Mutating a minibinder against a bacterial DUF1330 domain-containing protein

The starting design is an 83-residue minibinder that rests its second and third helices and its C-terminal loop against a bacterial DUF1330 domain-containing protein.

Target sequence: MAKAYLISIYSEIHDTEKLKAYAADALPALQAHGATPLARGSEIVSKEGNKPLRAVVMEFDSMEAAKKAYGSEEYKGALAKLEGGVERQLFLIEGL

Starting design: SNVSDDVAEARAVLARIMELIREVRAGRGTPAIEAEILRLMRRYHELMTRVIAGMRSAARRAEYKEMLNDATVIIIEALDIPF

Modelled complex:
């Protein structure tokens, strides 16, 4: 079964307090569904386009698991705390 | 307030943030210290956003934006924000 990946690429961080509150709940919510952090931080070597401020890569055992994690009540609760605090692209992509 | 006052306050606020981060990095961080860092960062963001909005030079706006981004990254890493 193919893995799946949650990729989060931050272009703006307007409210570090909201980000902290979100992250404190979001990470456990995703890990409860099998998320494994693979990369996280700002040590980014940009090749094209604008350099992101921060990026996160999480691995799941399947796209089904990733979708279930994202749609969980725990994650939805975390996400509400972030409203307006950042600008980012966050998406799920199926592995090879 | 005017741009000169905003820049001076932003500089003082950042200096205070860095003092508190040194306490966190030394293992003397507390929830109260972390809350104060975040409160000061909200003020820093507000001041720097206003300063940048008032700048006519694209090069200066980019320079000040980079300063704001650097502070943001320093705080995220110092507080070990996990996502």

Binder helix 2 runs along the target's polar stretch from H14 to K20. Helix 3 meets target E12, I13, L19, S42, L53 and R54, and the loop sets binder F83 in a pocket lined by target L6, Y22, A23, A26, L30, V56 and M58. All structures and binding outcomes here are computed, not measured. Each step mutates the working design, meaning the best binder so far.

Step 1. If the starting design acquires E to Y at position 34 and E to Q at position 77, which way does binding move?

Prediction: Sharply downward, most likely. Binder E34 in helix 2 forms a salt bridge with target K20, while the uncharged tyrosine finds no lasting partner. Position 77 in helix 3 only grazes the target in either form, so the lost bridge is the likelier cause.

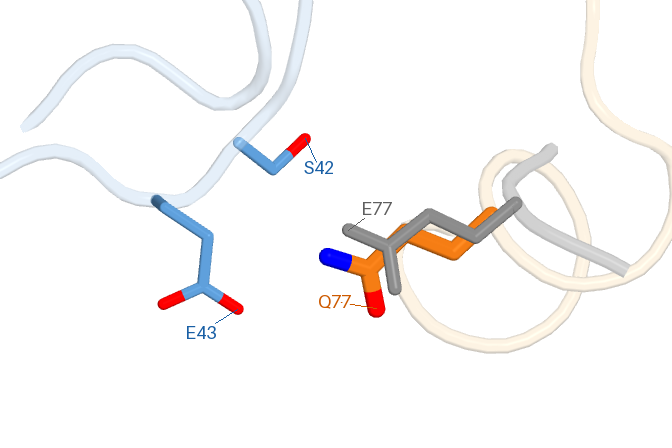
E to Q at position 77 near target S42 and E43, with the old side chain gray, the new one orange and target residues blue. These views use one predicted model apiece and draw its polar contacts as dashes; the text counts only contacts that most of the models share.

Step 2. Do V to A at position 51 and P to Q at position 82 compromise recognition of the target?

Prediction: No, modelled recognition improves. Position 51 in helix 2 stays off the interface. In the loop, glutamine keeps proline's contact with target L27 and backbone hydrogen bond to R40, and lies against R40 in place of A23. That shift may help, though the contacts offer no clear explanation. Both mutations carry forward.

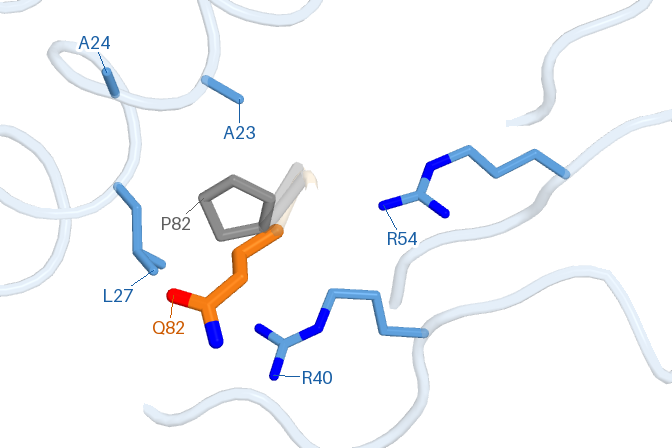
P to Q at position 82, with target A23, L27 and R40.

Step 3. Could L to H at position 38 and I to T at position 74 cost the binder some grip?

Prediction: No, the grip is expected to tighten. Binder L38 in helix 2 merely rests against target T16, E17 and K20, whereas histidine hydrogen-bonds to T16 and the E17 backbone. A polar ring plausibly suits this polar surface, although position 74, with no stable target contact, could contribute indirectly. Binder I75 takes over from M41 against target T16, and binder R42 loses its bridge to target D15. Both mutations are kept.

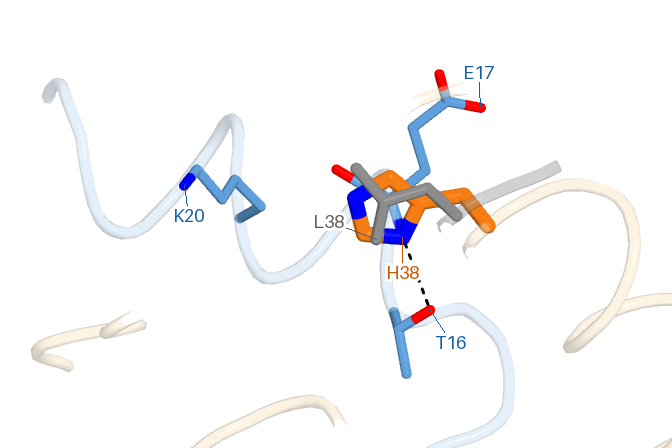
L to H at position 38, with target T16, E17 and K20.

Step 4. How does a variant with H to Q at position 38, R to Y at position 42 and N to M at position 69 compare with the working design?

Prediction: It fares far worse. Glutamine retains a hydrogen bond to target T16, through its backbone, but loses the one to E17. Tyrosine touches target D15 but cannot reproduce arginine's salt bridge to E17. Position 69 still meets target L53, while binder K65 loses its bridge to target E12. These polar losses probably add up.

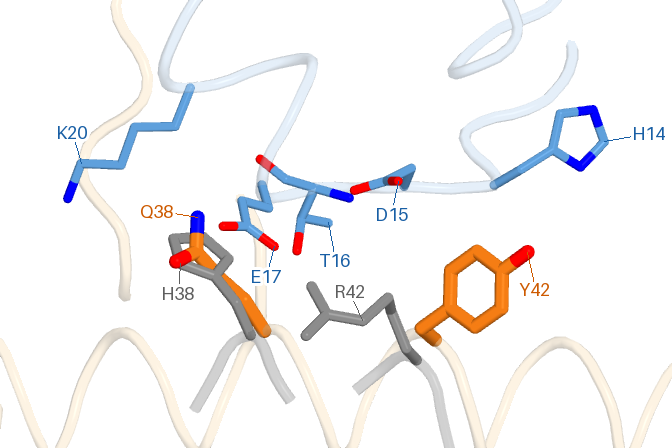
H to Q at position 38 and R to Y at position 42, with target D15, T16 and E17.

Step 5. Suppose the working design takes H to K at position 38 and V to S at position 73. Where does binding go?

Prediction: Steeply down, most likely. The variant has no reliable modelled placement, so its contacts cannot be read. Removing histidine's hydrogen bonds and valine's packing against target S42 may unsettle both helices.

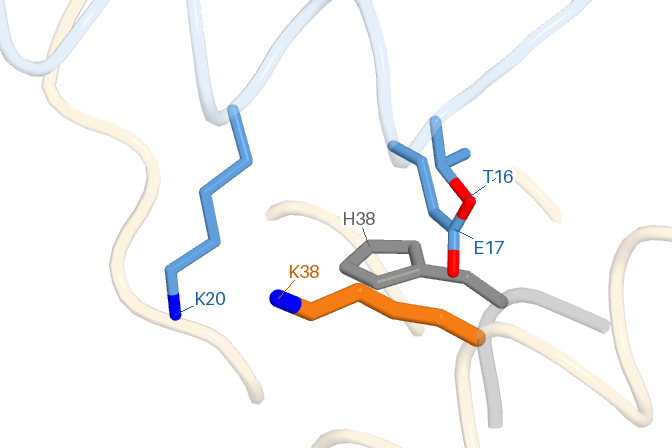
H to K at position 38, with target T16, E17 and K20.

Step 6. Do H to E at position 38 and I to E at position 76 impair recognition?

Prediction: Yes, computed recognition suffers badly. Binder E38 bridges to target K20, but loses histidine's hydrogen bonds and sits near the like-charged target E17. In helix 3, E76 gains a salt bridge to target R54 and a hydrogen bond to S42 while giving up L19. Repulsion and lost hydrophobic packing seem to outweigh the new bonds.

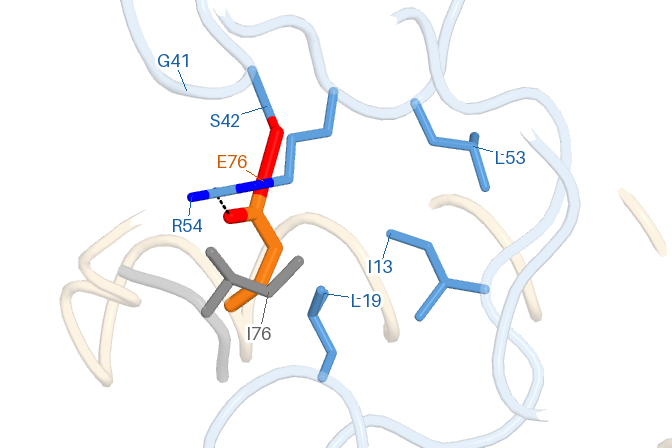
I to E at position 76, with target L19, S42 and R54.

Step 7. Could N to V at position 69, I to W at position 76 and F to T at position 83 weaken the binder's hold?

Prediction: Yes, the hold is expected to loosen greatly. No dependable bound arrangement emerges. Threonine is probably too small and polar for the pocket that binder F83 fills, and tryptophan may crowd target L19 and R54, but neither idea is tested alone.

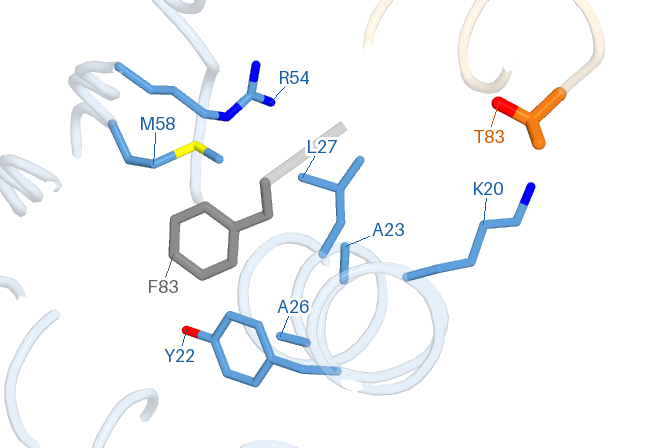
F to T at position 83, with the variant laid onto the earlier design's pose near target Y22, A23, A26 and M58.

Step 8. How does the binder fare with H to L at position 38, A to R at position 62 and I to P at position 76?

Prediction: Far worse than the working design. Leucine gives up the hydrogen bonds to target T16 and E17, and position 62 remains away from the target. Proline touches target T16 and L19 but leaves R54, and its missing backbone NH may disturb helix 3. New hydrogen bonds from binder E77 to target S42 apparently cannot compensate.

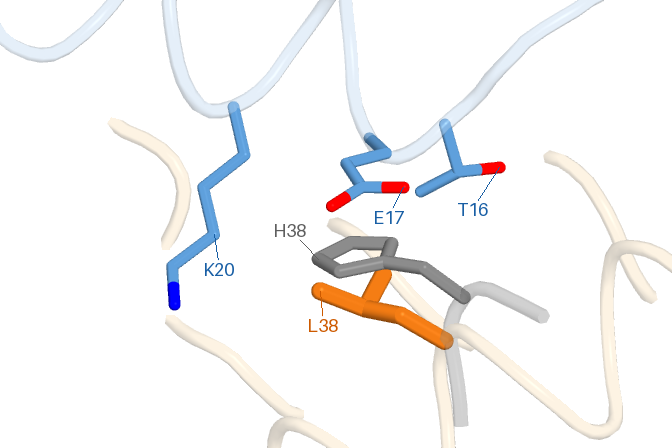
H to L at position 38, with target T16, E17 and K20.

Step 9. Given R to T at position 42, V to A at position 73 and I to V at position 76, which direction does binding take?

Prediction: Downward, most likely. Threonine loses the salt bridge to target E17, alanine only brushes target S42, and valine keeps target R54 but no longer reaches L19. All three side chains shrink, suggesting that reach matters along this face.

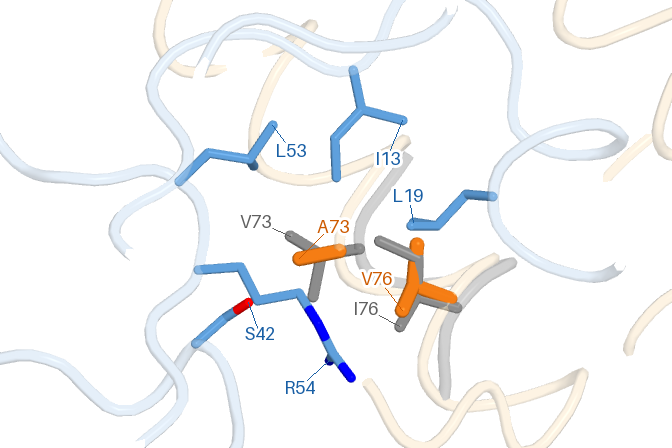
I to V at position 76 and V to A at position 73, with target L19, S42, L53 and R54.

Step 10. Is recognition compromised by E to K at position 34, R to K at position 42 and F to Y at position 83?

Prediction: Yes, severely so in the model. Tyrosine keeps phenylalanine's pocket contacts and adds a hydrogen bond to target Y22, while position 42 switches its salt bridge from target E17 to D15. The charge reversal at 34 breaks the bridge to target K20. As in step 1, that loss is a leading suspect, though burying a hydroxyl may also cost something.

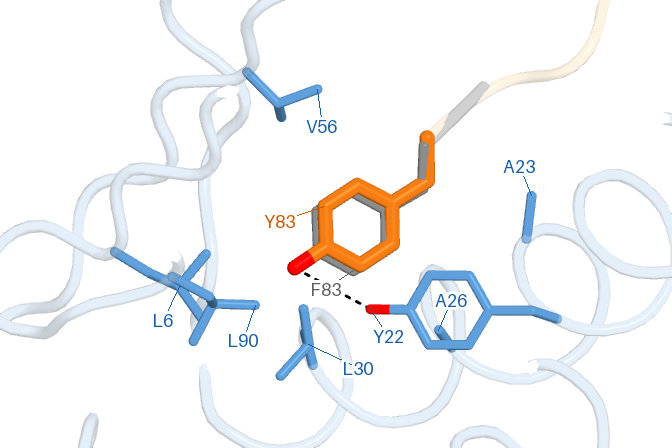
F to Y at position 83, with target L6, Y22, L30 and V56.

Step 11. Could M to Q at position 41, R to K at position 42 and V to L at position 73 loosen the grip?

Prediction: No, the modelled grip tightens. Binder M41 in helix 2 hardly reaches target T16, but glutamine's amide hydrogen-bonds to T16 and to the backbones of H14 and T16. Lysine keeps the bridge to target E17 and leans on D15. Leucine extends from target S42 to L53, and binder H45 gains a hydrogen bond to target H14. Better polar pairing and fuller packing may both contribute. All three mutations join the working design.

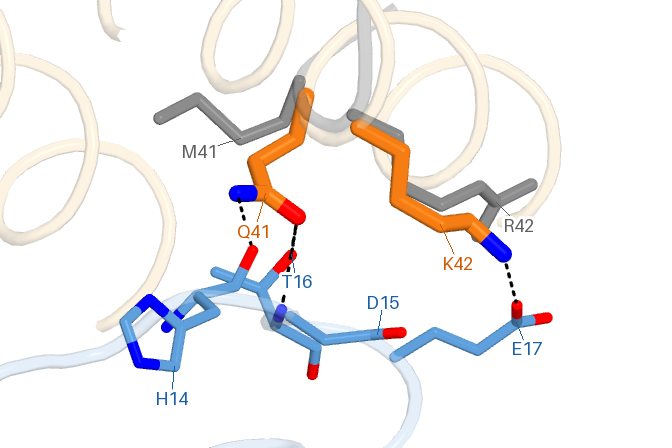
M to Q at position 41 and R to K at position 42, with target H14, D15, T16 and E17.

Step 12. How does a variant with Q to M at position 41 and L to V at position 73 measure up?

Prediction: It fares worse. Methionine loses glutamine's hydrogen bonds, while valine here still touches target S42 and L53. Binder K42 remains, so lysine alone does not deliver the full preceding gain. The contacts point to Q41, although the two reversions are not separated.

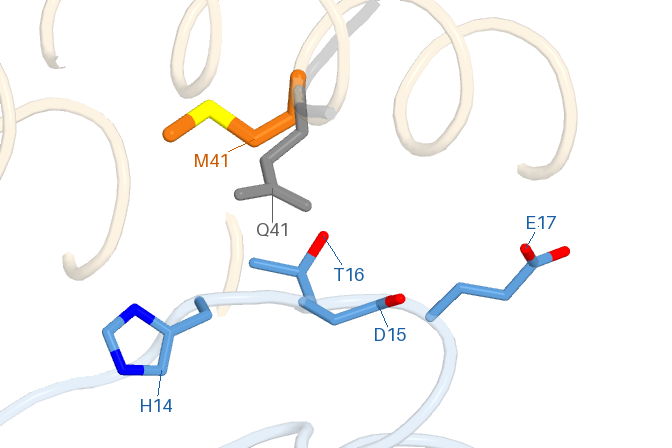
Q to M at position 41, with target H14 and T16.

Step 13. If the working design acquires E to A at position 34, N to Y at position 69 and L to E at position 73, which way does binding move?

Prediction: Far downward, most likely. Alanine abandons target K20, and glutamate at 73 loses the hydrophobic target L53. Tyrosine hydrogen-bonds to target E12, but binder K65 loses its salt bridge to that residue. Once again a large predicted drop accompanies the removal of binder E34, alongside other plausible causes.

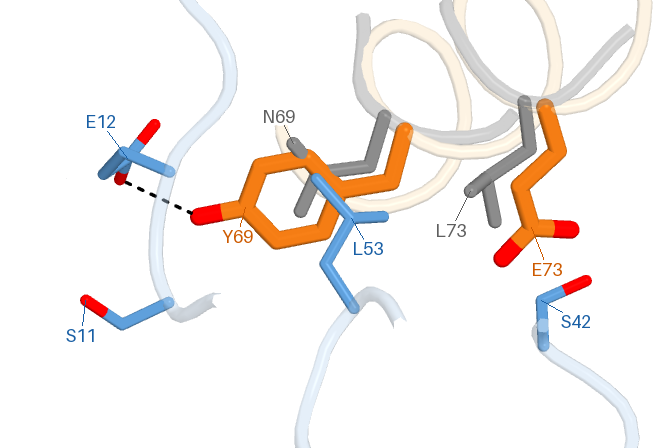
L to E at position 73 and N to Y at position 69, with target E12, S42 and L53.

Step 14. Do L to F at position 73 and F to N at position 83 compromise recognition?

Prediction: Yes, recognition is expected to fall sharply. Phenylalanine at 73 preserves the contacts with target S42 and L53. Asparagine at 83, however, packs only against target A23. A small polar amide leaves most of the hydrophobic pocket empty, which probably explains much of the drop.

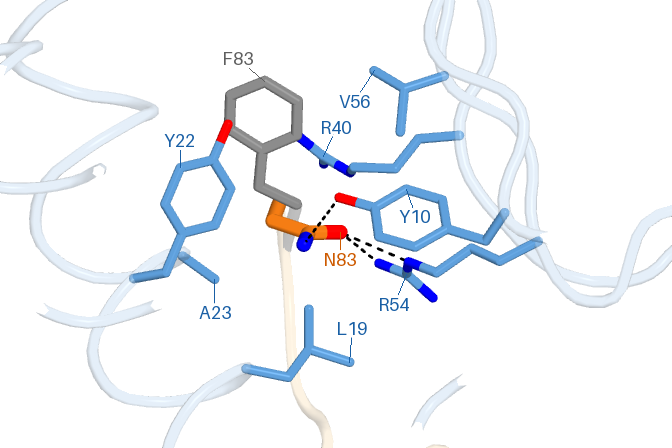
F to N at position 83, with target Y22, A23, R40 and V56.

Step 15. Might H to I at position 45 and F to I at position 83 cost some grip?

Prediction: Yes, the computed grip loosens. In helix 2, I45 touches target H14 but cannot make histidine's hydrogen bond. Binder I83 keeps target Y22, A23 and A26, losing the rest of the pocket and the backbone bond to Y10. Either change could be responsible.

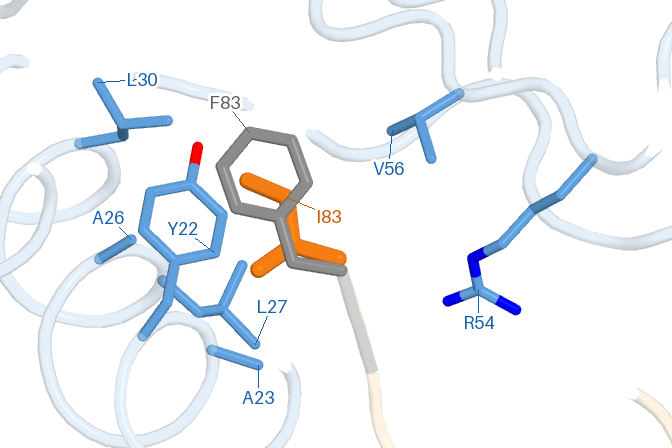
F to I at position 83, with target Y22, A23, A26 and L30.

Step 16. How does the binder fare with Q to P at position 82 and F to L at position 83?

Prediction: About equally, and the working design stays. Proline keeps the backbone bond to target R40 and rests on A23 and L27. Leucine covers target Y22, A23, A26 and L27 without reaching L6, L30, V56 or M58. An aromatic ring thus appears dispensable, and the result cautions against crediting step 2 to glutamine alone.

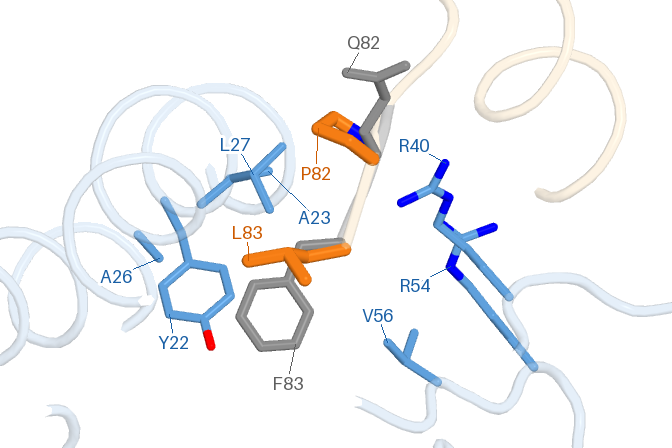
F to L at position 83 and Q to P at position 82, with target Y22, A23, L27 and R40.

Step 17. With K to N at position 42 and T to F at position 72, where does binding head?

Prediction: Strongly downward, most likely. Asparagine forfeits the salt bridge to target E17. In helix 3, phenylalanine spreads beyond threonine's contact with target I13 onto H14 and T16, and binder H38, Q41 and H45 each lose hydrogen bonding. The bulky ring may be intruding on the polar network of helix 2.

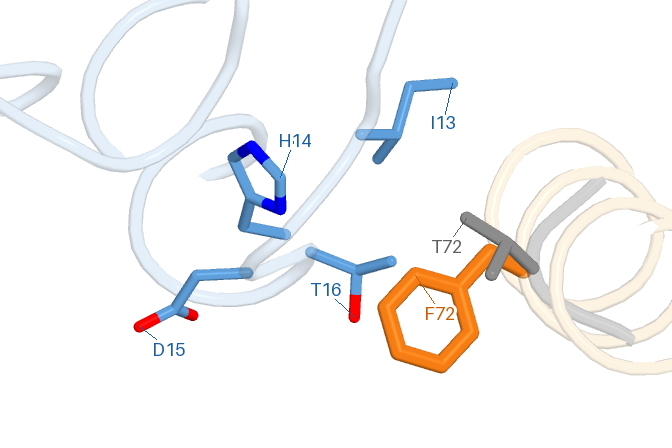
T to F at position 72, with target I13, H14 and T16.

Step 18. Do Q to K at position 82 and F to L at position 83 harm recognition?

Prediction: No, modelled recognition is about unchanged, and neither mutation is kept. Lysine, like glutamine, lies against target R40 and bonds to it through the backbone, which may explain why position 82 tolerates different side chains. Leucine repeats its partial filling of the pocket.

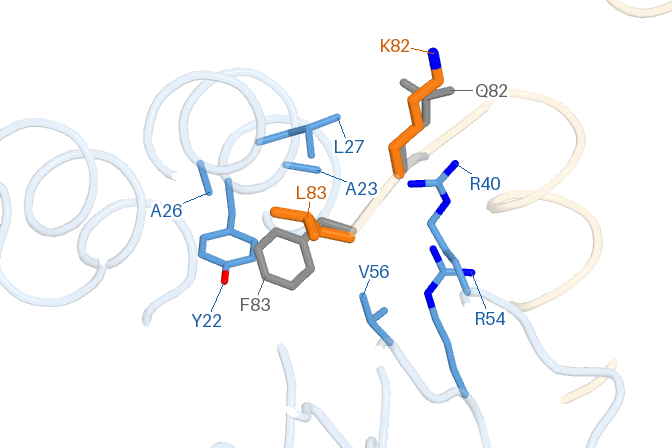
F to L at position 83 and Q to K at position 82, with target Y22, A26, L27 and R40.

Step 19. How does a variant with H to N at position 45 and F to W at position 83 compare with the working design?

Prediction: It fares worse. Tryptophan holds most pocket contacts and hydrogen-bonds to target Y22, but loses A26 and the backbone bond to Y10. Asparagine touches target H14 without bonding to it. Step 15 shares that loss, which suggests a role for binder H45, though both steps also alter position 83.

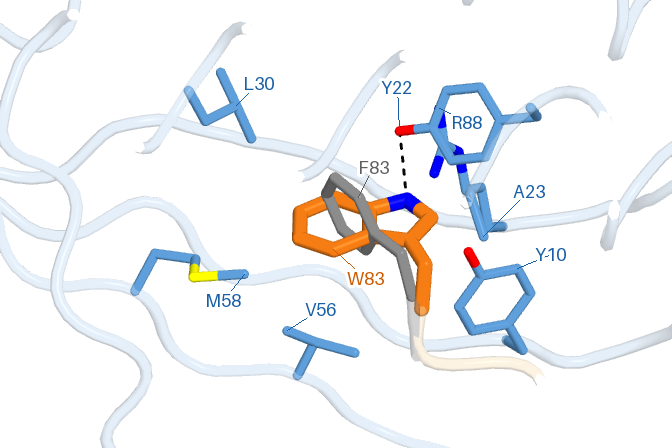
F to W at position 83, with target Y10, Y22, L30 and M58.

The best design overall comes from step 11 and is predicted to bind far better than the start. It carries H38, Q41, K42, A51, L73, T74 and Q82.

Final design: SNVSDDVAEARAVLARIMELIREVRAGRGTPAIEAEIHRLQKRYHELMTRAIAGMRSAARRAEYKEMLNDATLTIIEALDIQF

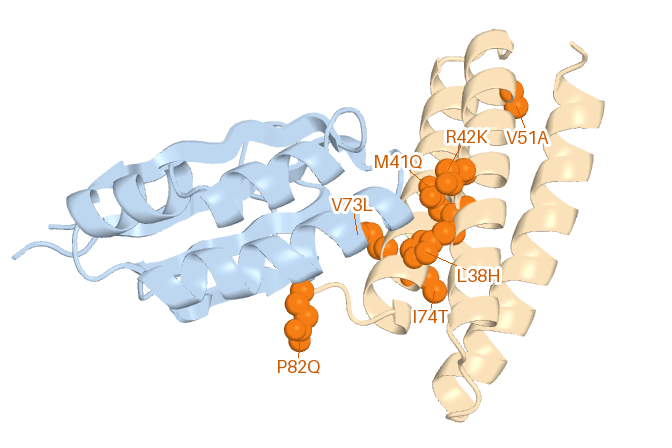
The whole final complex, with the target pale blue, the binder pale orange and side chains that differ from the start as orange spheres.

Because the mutations come in groups, the preference at each position is an inference. On binder helix 2, the predictions favor matched polar side chains: an acid at 34 for target K20, a base at 42 for target E17, and H38, Q41 and H45 to hydrogen-bond along target H14 to E17. On helix 3, they favor K65 opposite target E12, a compact residue at 72, leucine at 73 against target S42 and L53, and isoleucine at 76 against target I13 and L19. In the loop, position 82 is permissive, while 83 does best with phenylalanine or leucine in the hydrophobic pocket. The predictions argue against removing the salt bridges, placing an acid at 38, 73 or 76, adding bulk at 72, putting proline at 76, or leaving a small polar residue at 83.